# Substitutions in an antibody Fv against a Clostridium TipAS domain protein

The target was a TipAS antibiotic-recognition domain-containing protein from Clostridium: MCPLLYTNTNNKEKWGDINQETSEIFKGFAELRNSDPGSEEVQELVRRWQKYITDNFYTCTNEILSGLGLMYVEDERFKENLDKNGEGTAKLMAEAIKIYCSK

The starting binder was this antibody Fv: VH: QVKLVESGGGVVQPGRSLRLSCEASGFGSILFDNHWVRQAPGKGLEWVAVIWFPEGDKYYADSVKGRFTISRDNSKNTVFMQMDSLRAEDTAVYYCHRTFPILGLFITYWGQGTLVTVSS VL: DIQMTQSPSTLSASVGDRVTITCRASQSINDHLAWYQQKAGKAPKLLIYKADELDSGVPSRFSGSGSETDFTLTISSLQPDDVATYYCQQVLEYPLTFGQGTKVEIK

Predicted complex (target, then binder):
């Protein structure tokens, strides 16, 4: 199964709705970019992101999620795309994920 | 920064075997689908194989099915390709190629390639 | 398998010219098309994904367009640094086939 065409019967019909949820999540991180990464509001956004990946792609364990958080600030293409929502979005996401996965 | 380094290429006779390795630095194979892409001297690119993250499902080009096996060792952040029953037409530079399929983004990394020459 | 046909095979143009490379899929691939640049002796480099999205760090003179079966890569003003071979790749279904390539030269 191609990753760009990764569908199981559970996820095939959701391709069109995916951008709406991710947009809300990323805008939430951007709005809170100067906030405490450990706050309840920010940590809930991390939970929604983990659930979104799990529901649409693969079971996103905390190990996988931790790796994603590192990539968001270490890979310039990811960082730039996330920061289109507001400068500092990727940094907040990475810090919040680190906290989330440590507990 | 993610860096991919291929190794294991060389010169072999038809019918022999080689094992290619692709080692990643950074946030490695835990996050990516891993491909092999080859390019015969003076020719175009040909997709060869993929191993999915995290399920490990494998797909191959028809030209290599039954002869090549892709695999990975996440603990070593390394992807392998076992190439058996090599033929002259398998002569190519073999690139390790990683893709991250999320949100319509197509994030890719390429190694510098390793040369496999199959000749008498 | 989905066949990808590029045109032209070789293109020679002057610095500053507008350059257009086409790629046709044998069946609809929606917008699941990537464009790569490969300079001699180097690994390919992603230019465009999802038919028209510029990868990070790619000069704005590059653009992509098209959908379904007919796709175009455009260089609005050819530069010496753009001498390379260009490949399209469909990323809809396995095998993830490439076009045969278009070699761009400065005349």
């Amino acid at each position: 199964m191609c990753p760009l065409l990764y569908t199981n019967t559970n996820n095939k019909e959701k391709w069109g709705d995916i951008n709406q949820e991710t947009s809300e999540i990323f805008k939430g991180f951007a709005e809170l970019r100067n906030s405490d990464p450990g706050s309840e509001e920010v940590q809930e956004l991390v939970r929604r992101w983990q659930k979104y990946i799990t529901d649409n792609f693969y079971t996103c364990t905390n190990e996988i999620l931790s790796g994603l958080g590192l990539m968001y600030v270490e890979d310039e293409r990811f960082k730039e795309n996330l920061d289109k929502n507001g400068e500092g979005t990727a940094k907040l996401m990475a810090e919040a994920i680190k906290i989330y996965c440590s507990k | 920064q993610v860096k991919l380094v291929e190794s294991g290429g060389g010169v072999v006779q038809p019918g022999r075997s080689l094992r290619l390795s692709c080692e990643a630095s950074g946030f490695g194979s835990i996050l990516f689908d891993n491909h092999w892409v080859r390019q015969a001297p003076g020719k175009g690119l040909e997709w060869v194989a993929v191993i999915w993250f995290p399920e490990g499902d494998k797909y191959y080009a028809d030209s290599v099915k039954g002869r090549f096996t892709i695999s990975r060792d996440n603990s070593k952040n390394t992807v392998f390709m076992q190439m058996d029953s090599l033929r002259a037409e398998d002569t190519a530079v073999y690139y390790c190629h990683r893709t991250f399929p999320i949100l319509g983004l197509f994030i890719t990394y390429w190694g510098q390639g390793t040369l496999v020459t199959v000749s008498s | 398998d989905i066949q990808m046909t590029q045109s032209p095979s070789t293109l020679s143009a002057s610095v500053g010219d507008r350059v257009t490379i086409t790629c046709r899929a044998s069946q609809s691939i929606n917008d699941h098309l990537a464009w790569y640049q490969q300079k001699a002796g180097k690994a390919p480099k992603l230019l465009i994904y999802k038919a028209d999205e510029l990868d990070s760090g790619v000069p704005s003179r590059f653009s992509g367009s098209g959908s379904e079966t007919d796709f175009t890569l455009t260089i609005s003003s050819l530069q010496p640094d753009d001498v390379a071979t260009y490949y399209c790749q469909q990323v809809l279904e396995y095998p993830l086939t490439f076009g045969q390539g278009t070699k761009v030269e400065i005349k």

All structures and outcomes here came from computation, not experiment. HC and LC mark the binder's heavy and light chains, and residues without a prefix belong to the target. Numbering is sequential along each chain.

The site was largely helical and hydrophobic. HC F27, HC L31, HC F32 and HC F100 gathered around M71, while the tip of CDR-H3 reached the aromatic residues F26, W49, Y52 and F57. In a more polar region, R77 formed a salt bridge with LC D55. Each variant was made from, and compared with, the best design so far, called the baseline.

## HC F106H

When HC F106H was introduced, predicted binding was left essentially unchanged. The phenylalanine had no steady target contact, and the histidine only grazed R77 and N81, so little seemed to be at stake despite a shift in pose. The starting design remained the baseline.

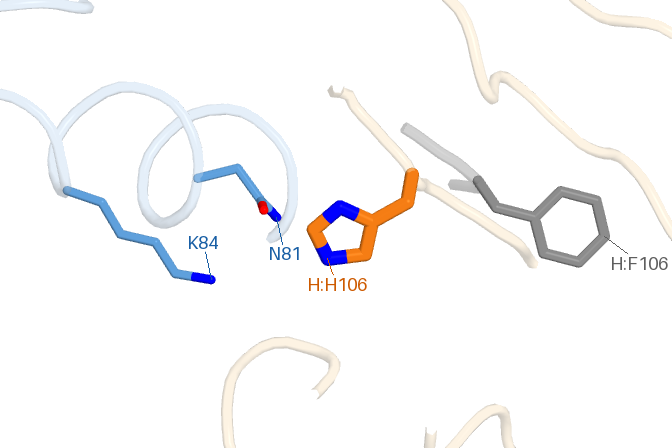
HC F106H is shown near N81 and K84, with the old binder laid onto the new pose, the old side chain gray, the new one orange and target residues blue. In every panel, a dashed line is a polar contact in that particular model; the description keeps to bonds found in a majority of the models.

## HC L103G and LC H32L

Together, these substitutions rendered the binder stickier in the prediction, and both were kept. HC L103 had packed against F26, W49 and Y52, which glycine only brushed. LC H32 had skimmed W15, whereas leucine settled against both Y6 and W15.

The pose shifted, bringing HC F32 onto F78 and LC L92 onto K12. Removing bulk from the loop may have let the Fv reseat, but neither substitution was tested alone.

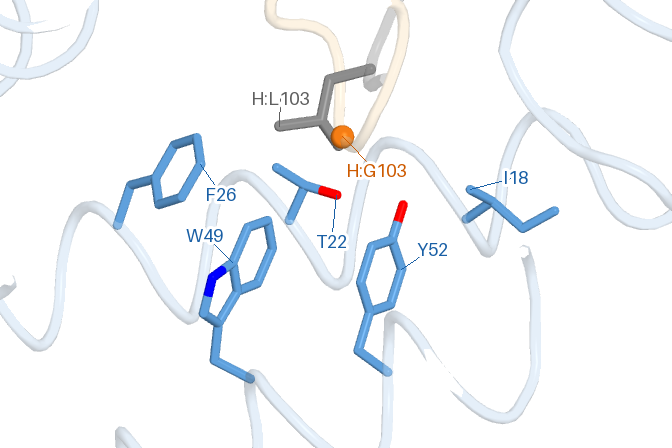
HC L103G is shown with I18, T22, F26, W49 and Y52.

## HC F100R

Given HC F100R, the variant was expected to fall short of the baseline in binding, and it was dropped. Phenylalanine had rested against L68, M71 and F78, while arginine found no lasting contact and the pose moved. A charged side chain was probably a poor match for this nonpolar patch.

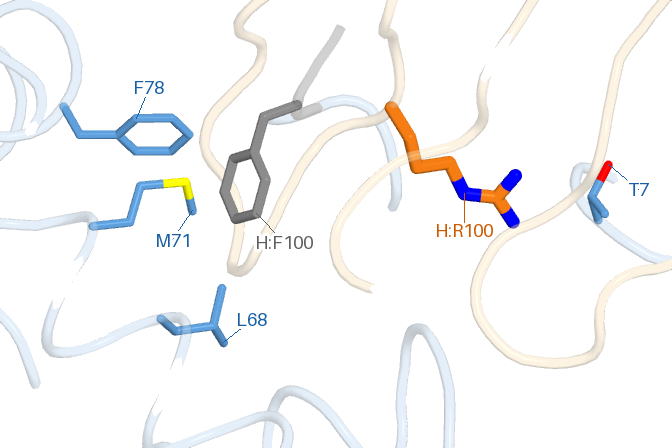
HC F100R is shown with T7, L68, M71 and F78.

## LC L92F

The LC L92F variant was a stronger predicted binder and became the baseline. Both side chains at this CDR-L3 position lay against K12, and the pose shifted, with HC L105 leaving F78. A ring can cover more of a lysine's aliphatic stem, but the contacts did not clearly explain the gain.

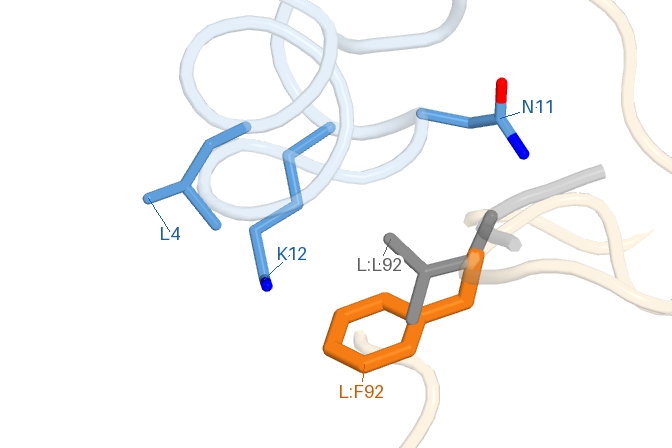
LC L92F is shown with L4, N11 and K12.

## HC L31Y and HC I102P

The computed consequence of this pair was strengthened binding, and both were carried forward. In CDR-H1, tyrosine retained leucine's contacts with G67, L68 and M71 and also reached I64. In CDR-H3, proline held F57 but let go of Y58.

As the pose adjusted, HC T99 hydrogen-bonded to Y6, and HC P101 met L5 and Y6. Broader helix coverage or a stiffer loop could have helped, though their contributions could not be separated.

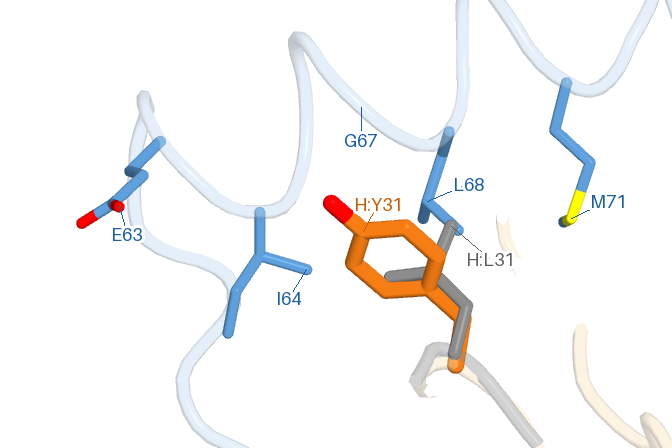
HC L31Y is shown with E63, I64, G67, L68 and M71.

## HC T108D

The predicted binding outlook for HC T108D was neutral, so the baseline stood. Aspartate preserved this CDR-H3 position's backbone hydrogen bond to R77 and added a salt bridge to it. Elsewhere, contacts with L5 and the HC T99 bond to Y6 disappeared. Those losses, or the cost of stripping water from the charges, may have offset the bridge.

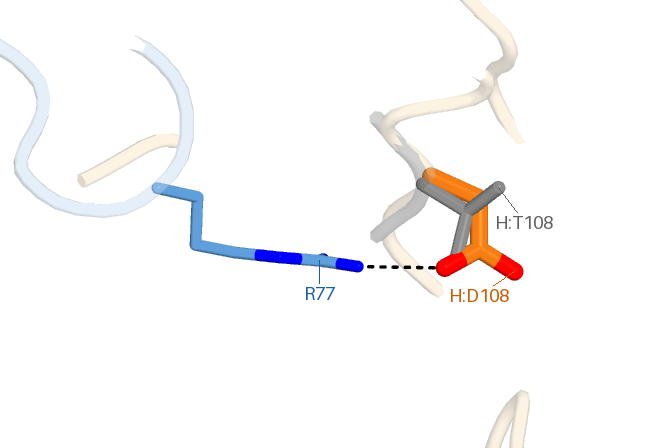
HC T108D is shown with R77.

## HC G104L

When HC G104L was introduced, modelled binding stayed about the same, and the variant was set aside. Glycine at the CDR-H3 tip had scarcely reached Y52, whereas leucine packed against W15, I18 and N19. Contacts with L5 and Y6 were again lost, possibly cancelling the added packing.

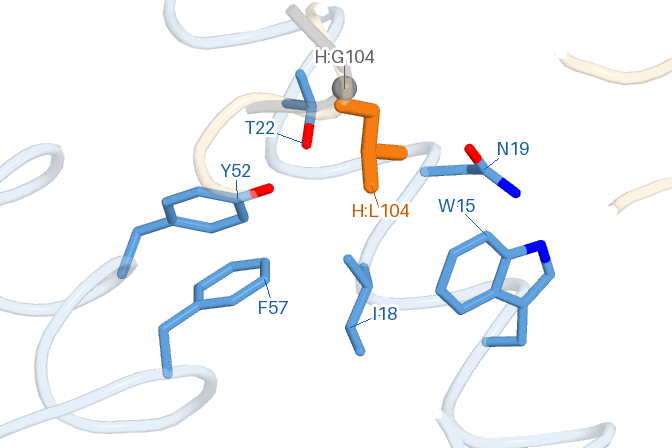
HC G104L is shown with W15, I18, N19, T22, Y52 and F57.

## HC T99Y and LC S56K

This pair rendered the binder less sticky in the prediction, and neither substitution was kept. Tyrosine lost the threonine's hydrogen bond to Y6 and found no steady partner. Lysine in CDR-L2 still touched E80, but lost the serine's hydrogen bond and formed no salt bridge despite the opposite charges. Either change could have been responsible, although other variants had shed the Y6 bond without a net penalty.

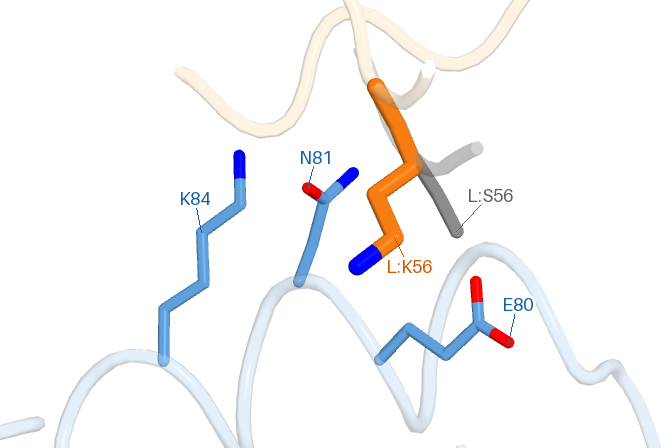
LC S56K is shown with E80, N81 and K84.

## LC L54F

Given LC L54F, the variant was expected to equal the baseline in binding, and leucine stayed. Both residues made a backbone hydrogen bond from CDR-L2 to K84. The larger side chain gained no packing, which probably explained its lack of effect.

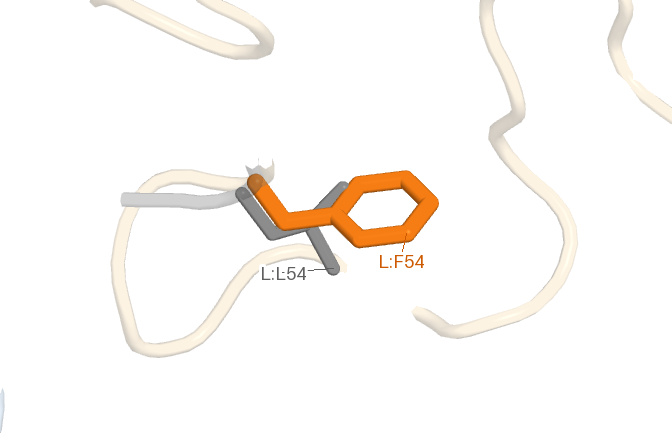
LC L54F is shown with no target residue near enough to be drawn.

## HC G104L and LC N30I

This variant was a stronger predicted binder than the baseline and replaced it. HC L104 exchanged glycine's faint touch on Y52 for packing against W15, I18, N19 and T22. In CDR-L1, isoleucine lay against W15, as asparagine had. Elsewhere, HC P102 gained Y58 and LC Y94 gained P3.

Because HC G104L alone had been neutral on the same baseline, the gain appeared to need LC N30I, by itself or in combination. More hydrophobic surroundings for W15 were a plausible reason.

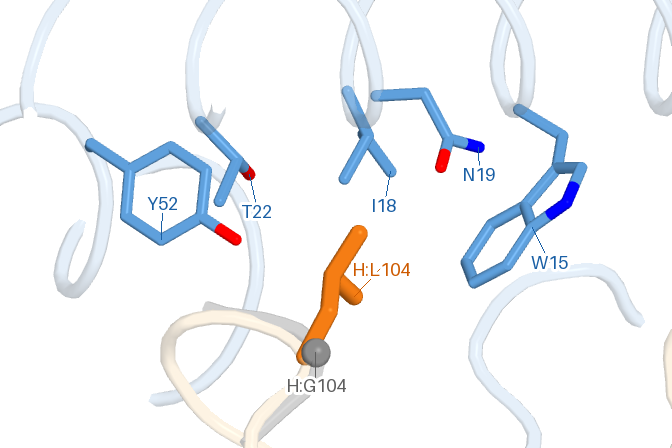
HC G104L is shown with W15, I18, N19, T22 and Y52.

## HC P101W and HC P102V

The computed consequence of replacing both prolines was preserved binding, and the baseline was retained. HC W101 traded F57 for M1, P3 and W15, while HC V102 kept F57 and exchanged Y58 for W49 and Y52. HC L104 lost W15 and I18, so packing seemed to be redistributed without a net benefit.

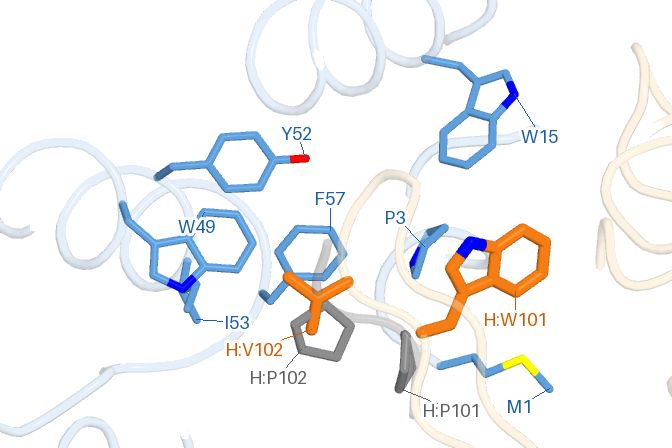
HC P101W and HC P102V are shown with M1, P3, W15, W49, Y52, I53 and F57.

## HC P54W and LC Y49L

The predicted binding outlook for this pair was negative, and it was discarded. Tryptophan in CDR-H2 added Y6 and T59 to proline's contact with Y58, while the LC framework substitution removed a faint contact with K84. Meanwhile, HC Y31 lost M71, and HC P102 lost F57 and Y58. The bulky ring may have disturbed existing packing, though its effect was not isolated.

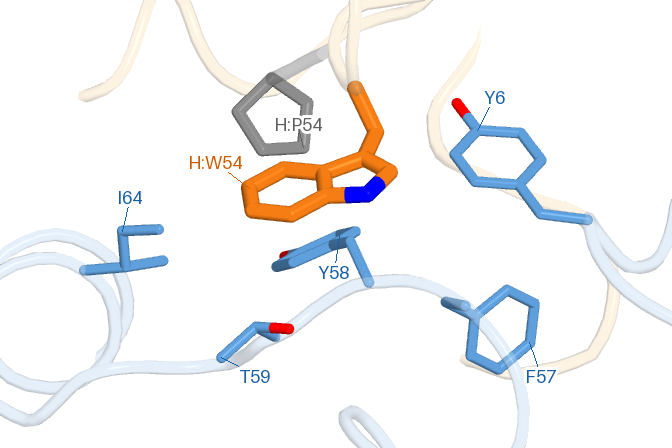
HC P54W is shown with Y6, F57, Y58, T59 and I64.

## LC L32E and LC Y94L

When these substitutions were introduced, predicted binding weakened, and neither was retained. Glutamate still lay against W15, but put a charge where leucine had offered a nonpolar surface. LC L94 lost the tyrosine's packing on P3 and only grazed Y6. The pose shifted, with HC L104 leaving W15 and HC P102 leaving F57 and Y58. Either substitution might have driven this rearrangement.

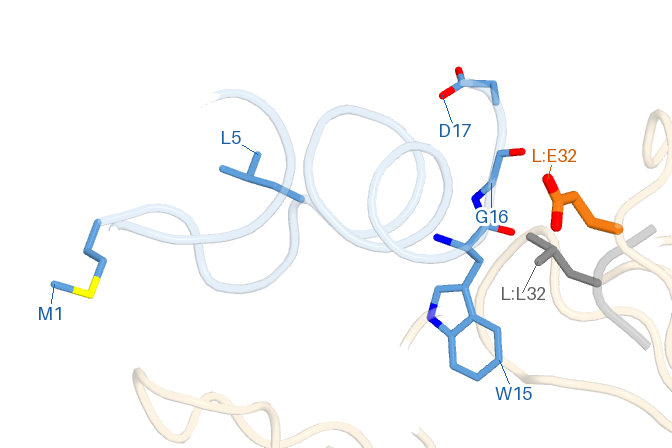
LC L32E is shown with M1, L5, W15, G16 and D17.

## HC P101S

HC P101S rendered the binder stickier in the prediction and entered the baseline. Serine kept proline's contact with F57 and added L4. LC V91 also reached L4 and HC D33 packed against Y6, although contacts with N81 and L82 were lost. A small residue with a freer backbone may have helped CDR-H3 accommodate the target's N-terminal segment.

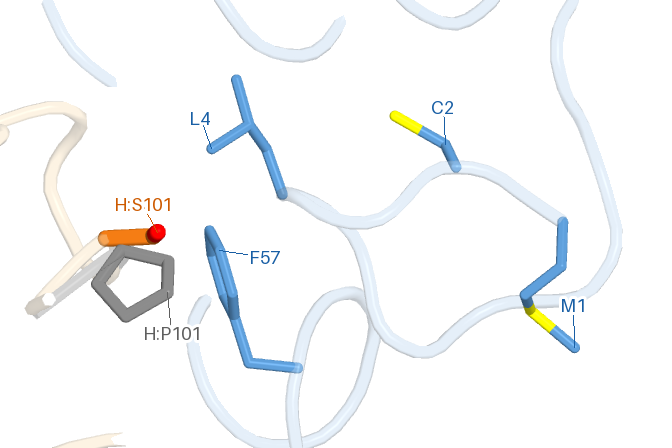
HC P101S is shown with M1, C2, L4 and F57.

## LC F92L

Given LC F92L, the variant was expected to match the baseline in binding, so phenylalanine remained. By now it packed against N10 and made a backbone hydrogen bond there, whereas leucine only brushed L4 and L5. New contacts of HC S101 with M1 and HC L105 with L82 may have compensated. Phenylalanine's earlier advantage apparently depended on the surrounding design.

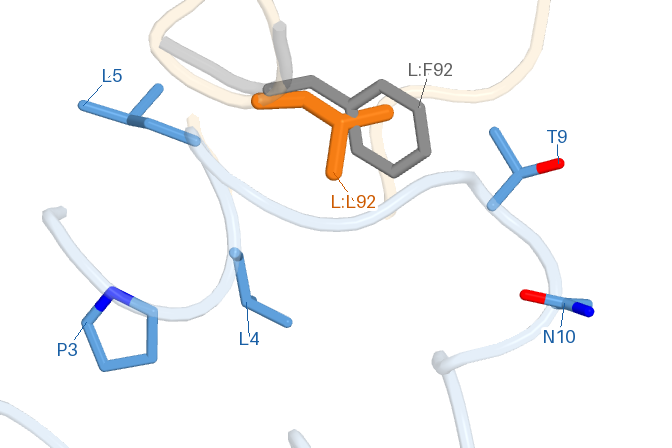
LC F92L is shown with P3, L4, L5, T9 and N10.

## The final design

The best design carried HC L31Y, HC P101S, HC I102P, HC L103G, HC G104L, LC N30I, LC H32L and LC L92F. It was predicted to bind far better than the start, and its interface was modelled with confidence.

Its sequence was: VH: QVKLVESGGGVVQPGRSLRLSCEASGFGSIYFDNHWVRQAPGKGLEWVAVIWFPEGDKYYADSVKGRFTISRDNSKNTVFMQMDSLRAEDTAVYYCHRTFSPGLLFITYWGQGTLVTVSS VL: DIQMTQSPSTLSASVGDRVTITCRASQSIIDLLAWYQQKAGKAPKLLIYKADELDSGVPSRFSGSGSETDFTLTISSLQPDDVATYYCQQVFEYPLTFGQGTKVEIK

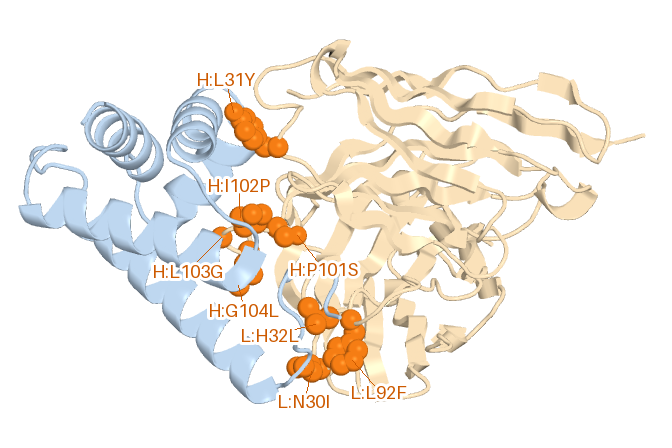
The final complex is shown with the target pale blue, the binder pale orange and side chains that differ from the start as orange spheres.

## What this target wants from a binder

The predictions favored aromatic side chains over the hydrophobic helical surface, with HC F100 against L68, M71 and F78, and HC F27 and HC Y31 also around M71. Around W15, they favored aliphatic residues at LC 30, LC 32 and HC 104, although each entered as part of a pair.

In CDR-H3, the preferred design placed compact residues, HC S101, HC P102 and HC G103, beside Y52, F57 and Y58. Polar contacts complemented this packing, notably LC D55 with R77, HC Y109 with D75 and LC E68 with K12. An aromatic residue at LC 92 helped in one setting and was dispensable in another.

The predictions argued against arginine at HC 100. Less certainly, because the substitutions were paired, they disfavored charge at LC 32 or LC 56, bulky rings at HC 54 or HC 99, and leucine in place of LC Y49 or LC Y94. An added salt bridge or extra packing was not enough to improve predicted binding in several variants that also gave up contacts elsewhere.